User: The target is an alcohol dehydrogenase from Actinomycetota, possibly just one domain of it.

Target: MRSDQRLCTRNGCREEARVALTFQYANSVIWVDHLSDERRPQVYEFCEIHWNRFAPPTGWTLEDRRRTVVLPFVHRLAG

Starting antibody Fv, numbered sequentially along each chain: VH: EVQLVESGGGLVQPGGSLRLSCAASGYTFTDRVIHWVRQAPGKGLEWVGMIRPSDSYTRFNPNFKDRFTISADTSKNTAYLQMNSLRAEDTAVYYCATKEGEIFSLTYWGQGTLVTVSS VL: DIQMTQSPSSLSASVGDRVTITCKSSQSVYFEALQKNLLAWYQQKPGKAPKLLIYWGSKLQSGVPSRFSGSGSGTDFTLTISSLQPEDFATYYCQQTNRFPGTFGQGTKVEIK

Predicted structure:
């Protein structure tokens, strides 16, 4: 793995990060974004594998803010 | 201080309807999800559903079918649980609750309101 | 739905005893995004609402006495009361929120011996 590669946040994962997750605790919403230019400590970055397995906790919803990306049924809103 | 106060419980016949209220204070009402949890007499706790008051998004425990709805009135800082087609099995104390900060668990609970469904 | 099974269903103990209660989930309650177990413990006294004791499986809620502790991960969790006090006689519930819908254990009643 090159030292400049941007890796998935999950402990022990060596896959490249693809998706940014931000927890908005006030409204129990997880914002889903494209990776920003700068990595931020409060933003979790998942690879494709971990993103495909991701589901929000009870009482939380996903707000996918990646423009034009319409996920068919791979990621289900739960709450 | 955060407070939640339930009201509207009482005795109702099977097939009847009842609306419970959850009056919230001590925080910005639209900043937190309100959950409803019930407990039948002598039994455990069961999650009923939730509302996000900022946009009125709701979710329900699948076990309740379409008999219950949840709404909120942001001008009154109040959430509501509308229960229709009530059955004896719906007899329970009904709580509203919310979470605090960066946890996923219910930190603030109301005192509960008793709903009794019997002939 | 994730099934939450508590053991024992009830127990009798004396003031000063060490008490342990277990909670087993049918699926992992580990939330990988935050690397936290989304498992809580509540105490409930008769006629009162539940009170949060432990969140994230092991983190003590503010204002809860340090004799309460939580441990475990994934599917197996334990609530421990290191020295039981008179005010600890209550029913205890675990709850998972990792999967919809959030589910509670059936409860463990702790009674005076």

Reply: Every structure and binding outcome here is predicted, not measured.

User: What does F to E at position L:100 do?

Reply: Computed binding goes up sharply. The phenylalanine only grazes the target's T58, whereas glutamate rests against it and hydrogen-bonds to the G59 backbone. A polar group probably suits this loop's available backbone better than a ring. Nearby, H:R52 gains a backbone hydrogen bond to N27 but loses packing against T61. This mutant becomes the parent.

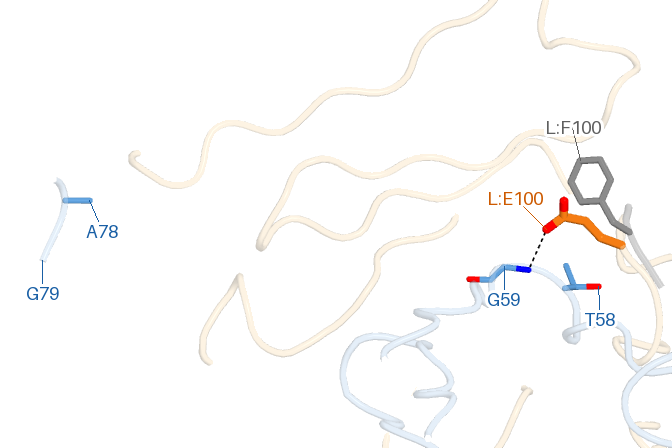
F to E at L:100 near T58 and G59, with the old side chain gray, the new one orange and target residues blue. Each close-up shows one of several predicted models, with close polar atoms joined by dashes; the text counts only contacts that most of the models share.

User: How about K to R at H:99, A to V at L:33 and Q to E at L:35?

Reply: The calculation favors them. Arginine keeps lysine's hydrogen bond to the Y25 backbone, adds one to S28 and lies against Y25 and W60. Valine extends alanine's contact with F23, F46 and F54 to Y44, plausibly filling that aromatic patch better. L:35 moves its backbone hydrogen bond from T9 to N11. The credit can't be divided, and all three swaps carry forward.

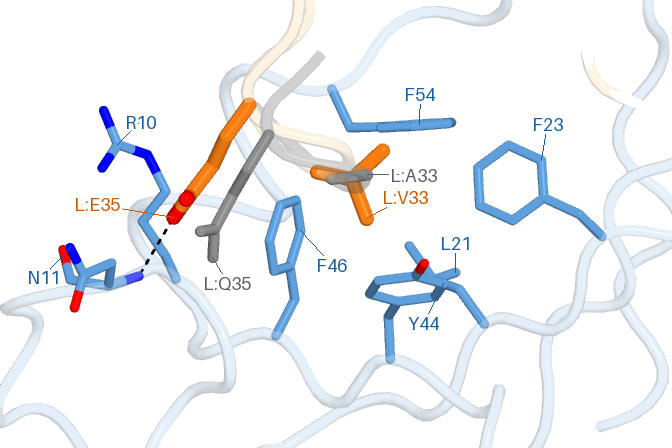
A to V at L:33 and Q to E at L:35, with R10, N11, F23, Y44, F46 and F54.

User: And M to H at H:50?

Reply: It underperforms the parent in silico. Histidine keeps methionine's contact with G59 and adds a hydrogen bond to its backbone, so the contacts don't explain the loss.

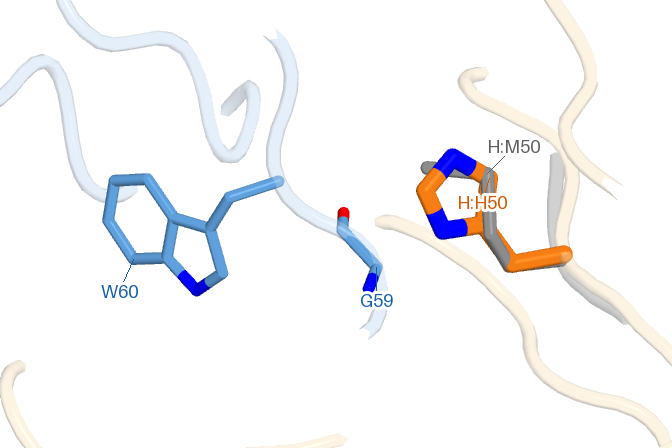
M to H at H:50, beside G59 and W60.

User: What about H to Y at H:35, R to N at H:99 and G to L at H:101?

Reply: Computed binding falls steeply. Asparagine retains none of arginine's hold on Y25, S28 and W60, probably because it is too short. Tyrosine, like histidine, only skims T58 and G59, while leucine gains contact with Y25. H:R52 also loses V29 and its hydrogen bond to N27. H:99 is the likeliest culprit, though it isn't isolated.

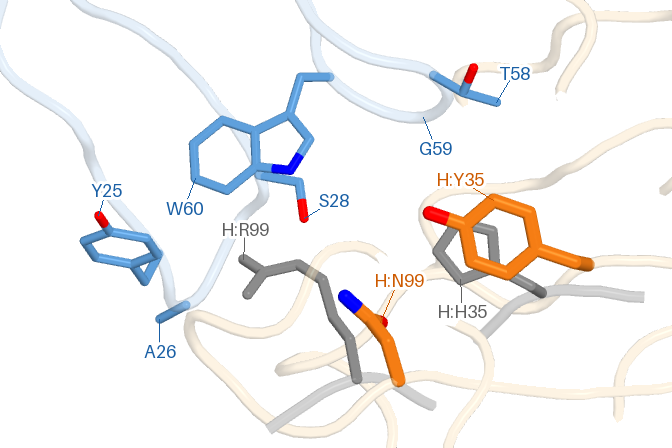
R to N at H:99 and H to Y at H:35, with Y25, S28, T58, G59 and W60.

User: Take R to K at H:52, L to K at L:34 and G to A at L:102.

Reply: That mutant is disfavored by the calculation. H:K52 still reaches N27, V29 and T61 but lacks arginine's hydrogen bond to the N27 backbone. L:K34 trades Y44 for a hydrogen bond to Y25, bringing charge beside the nonpolar F23. Alanine keeps the backbone bond to T58 and adds packing. Elsewhere, L:E32 loses its salt bridge to R53, and L:E35 its bond to N11.

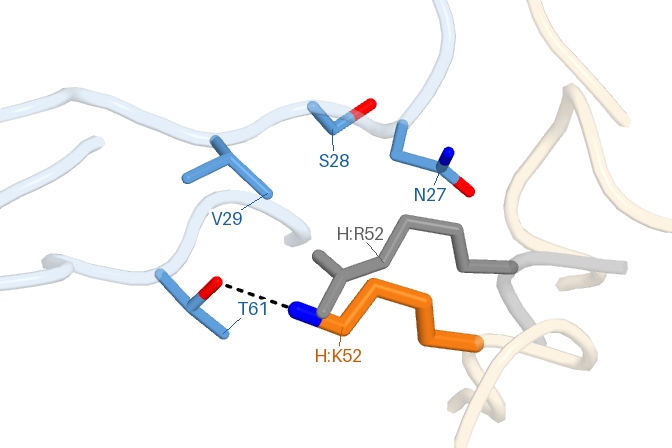
R to K at H:52, with N27, S28, V29 and T61.

User: What happens with M to L at H:50, E to L at H:102 and L to I at L:34?

Reply: Computed binding drops heavily, and no reliable binding position emerges. In the parent, these residues touch G59, Y25 and the F23/Y44 pair, respectively. Two swaps look conservative, but with the geometry uncertain, none of the three can be singled out.

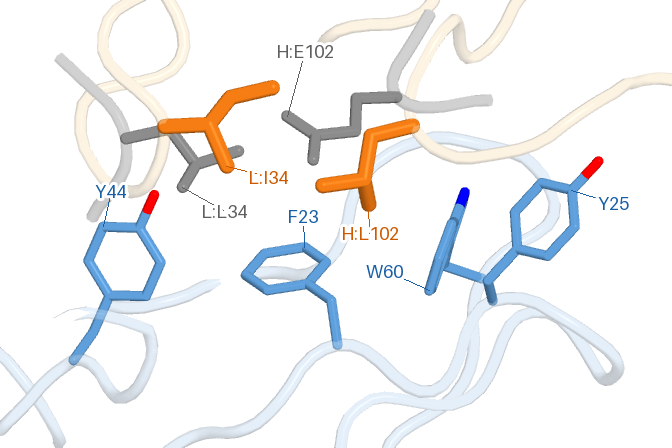
L to I at L:34 and E to L at H:102, with F23, Y25, Y44 and W60.

User: And G to V at H:101, T to V at L:97 and N to Y at L:98?

Reply: In silico, this underperforms the parent. H:V101 adds contact with Y25, L:V97 preserves threonine's packing and backbone bonds with T58, and L:Y98 stays at the fringe of P56 and P57. The contacts offer no clear cause.

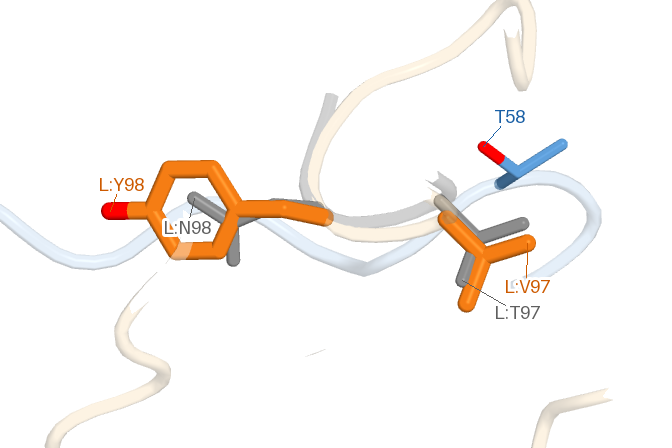
T to V at L:97 and N to Y at L:98, near T58.

User: Consider L to M at L:34, E to K at L:35, R to S at L:99 and G to R at L:102.

Reply: The calculation strongly disfavors them and can't place the antibody with confidence. The parent uses these positions to touch F23, Y44, N11, A55 and T58. Reversing a charge near R10 could cause repulsion, and arginine may crowd T58 where glycine fits, but both are inferences.

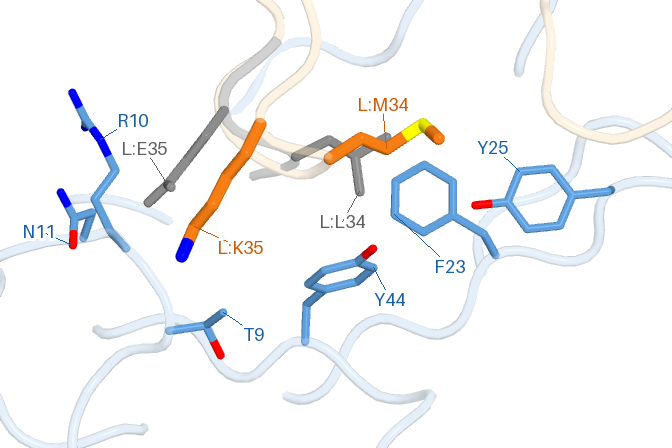
L to M at L:34 and E to K at L:35, with R10, N11, F23 and Y44.

User: What does F to Y at L:31 do?

Reply: Computed binding goes down. The ring still meets F23, F54 and P57, and its hydroxyl can now bond to the A55 backbone. However, the L:E32 salt bridge to R53, the L:E35 bond to N11 and the H:R52 contact with V29 disappear. Accommodating the hydroxyl may shift the surrounding interface.

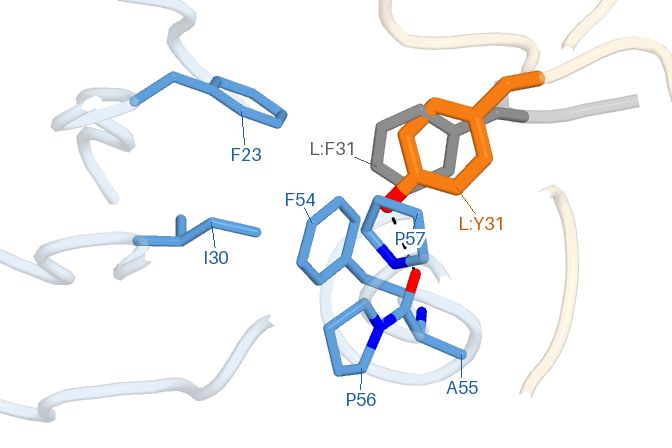
F to Y at L:31, among F23, F54, A55 and P57.

User: How about V to P at H:33, Y to G at H:57, T to V at L:97 and G to K at L:102?

Reply: This mutant badly underperforms in silico, with no dependable model of the complex. In the parent, H:V33 touches N27, H:Y57 rests on T61, and both light-chain positions bind T58 through their backbones. Proline constrains a loop, glycine removes the ring and lysine adds bulk, so several causes are possible.

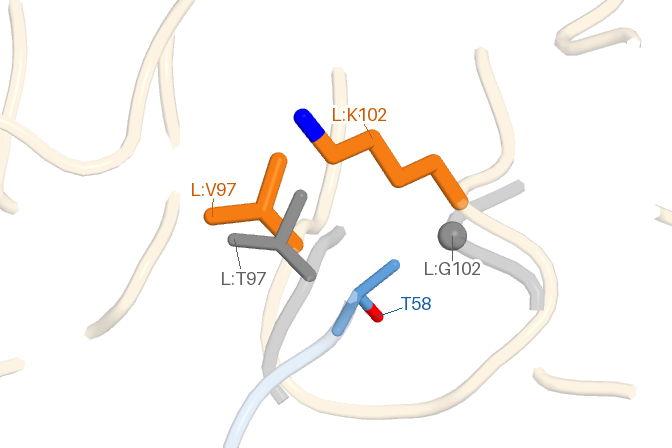
T to V at L:97 and G to K at L:102, near T58.

User: And V to L at H:33, F to V at H:104, L to M at L:34 and E to Q at L:35?

Reply: Computed binding plunges, and the antibody's placement is uncertain. The parent's H:F104 spans F23, Y25, P57 and W60, a broad surface that valine probably can't cover. The other swaps alter residues touching N27, F23, Y44 and N11, and may also contribute.

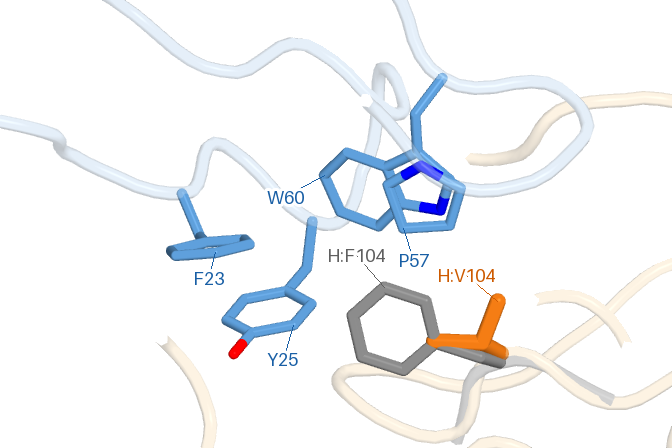
F to V at H:104, overlaid on the parent's pose, with F23, Y25, P57 and W60.

User: What about S to D at H:54, R to Y at H:99 and Y to H at L:30?

Reply: They are heavily disfavored by the calculation. Aspartate loses serine's hydrogen bond to N27. H:Y99 bonds to W60 and the T58 backbone but gives up arginine's bonds to Y25 and S28, and H:F104 slips off F23. L:30 loses its faint contact with R10. The new hydrogen bonds apparently don't compensate.

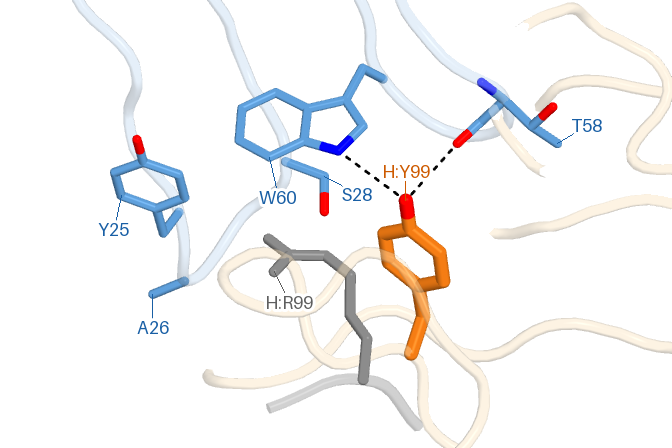
R to Y at H:99, with Y25, S28, T58 and W60.

User: Take Y to L at L:30, E to D at L:32, L to F at L:34 and T to L at L:97.

Reply: The mutant outperforms the parent in silico. L:32 switches its salt bridge from R53 to R10, which L:E35 now also pairs with. L:F34 meets F23 and Y44 as leucine does, perhaps with a better ring-to-ring fit. L:L97 keeps the T58 contacts, and L:30 stays peripheral. No swap is isolated, and all four enter the parent.

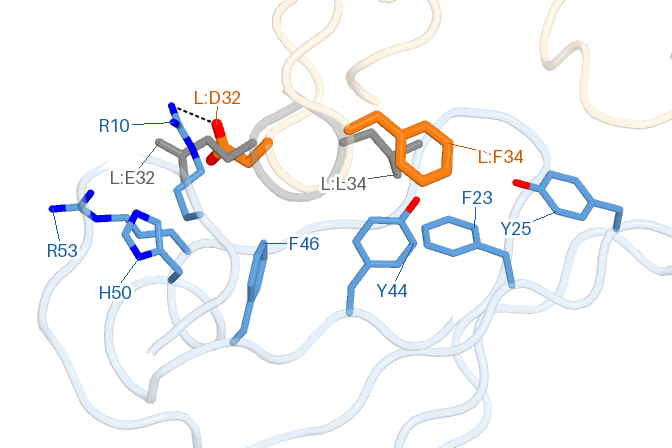
E to D at L:32 and L to F at L:34, with R10, F23, Y44 and R53.

User: And R to N at H:99, E to T at L:35 and L to N at L:97?

Reply: Computed binding goes down a long way. H:N99 again loses arginine's hydrogen bonds, and L:T35 lets go of both R10 and N11. L:N97 stays attached to T58, so the other two swaps seem the likelier causes.

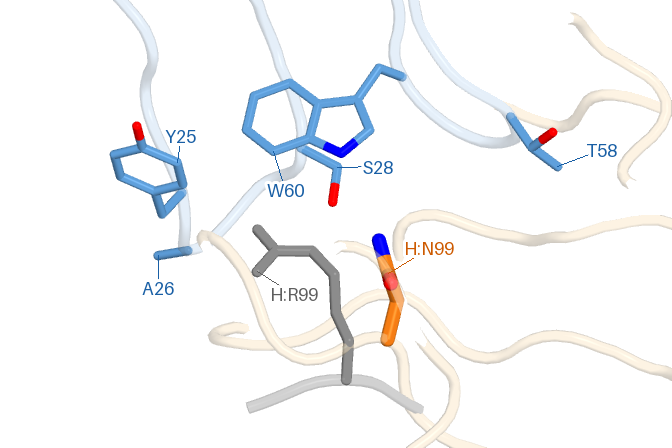
R to N at H:99, with Y25, S28, T58 and W60.

User: What about E to Y at H:102, F to S at L:31, F to L at L:34 and N to I at L:98?

Reply: The calculation disfavors this set by a wide margin. Serine abandons the ring's contacts with F23, F54 and P57, probably the main cost. H:Y102 still touches Y25, L:L34 still meets F23 and Y44, and L:I98 remains marginal. L:D32 gains a salt bridge to R53, but L:L97 loses a backbone bond to T58.

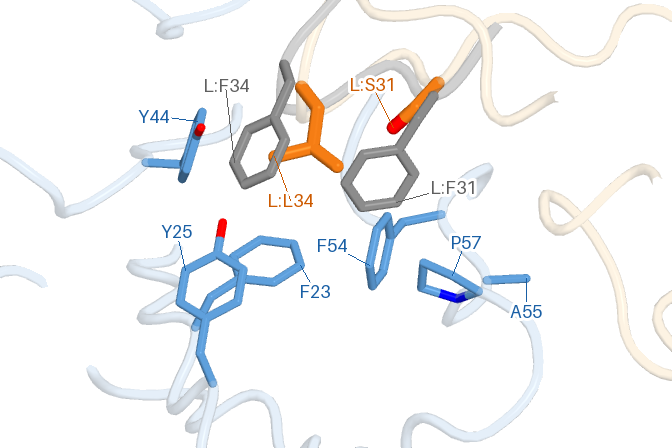
F to L at L:34 and F to S at L:31, with F23, Y44, F54 and P57.

User: Which design comes out best, and what does this target want?

Reply: The parent with H:R99, L:L30, L:D32, L:V33, L:F34, L:E35, L:L97 and L:E100 leads, with a confidently modelled interface and far better computed binding than the start.

Its sequence is: VH: EVQLVESGGGLVQPGGSLRLSCAASGYTFTDRVIHWVRQAPGKGLEWVGMIRPSDSYTRFNPNFKDRFTISADTSKNTAYLQMNSLRAEDTAVYYCATREGEIFSLTYWGQGTLVTVSS VL: DIQMTQSPSSLSASVGDRVTITCKSSQSVLFDVFEKNLLAWYQQKPGKAPKLLIYWGSKLQSGVPSRFSGSGSGTDFTLTISSLQPEDFATYYCQQLNREPGTFGQGTKVEIK

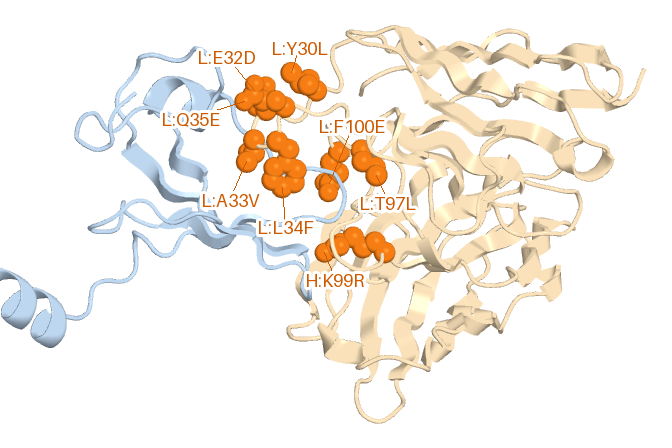
The final complex, with the target pale blue, the binder pale orange and changed side chains as orange spheres.

The predictions favor nonpolar cover for the aromatic surface around F23: phenylalanine at H:104, L:31 and L:34, and valine at L:33. They favor arginine at H:99 to reach Y25, S28 and W60, H:R52 and H:S54 beside N27, and acids at L:32 and L:35 facing R10. At the T58 and G59 loop, they favor backbone hydrogen bonds from L:97, L:99 and L:G102, with methionine at H:50 and glutamate rather than phenylalanine at L:100.

They argue against shrinking the aromatic anchors, replacing H:R99, removing the charge at L:35 or enlarging L:102, though that evidence comes from combined swaps. Single swaps show that an extra hydrogen bond is no guarantee: histidine at H:50 and tyrosine at L:31 each add one, yet computed binding goes down.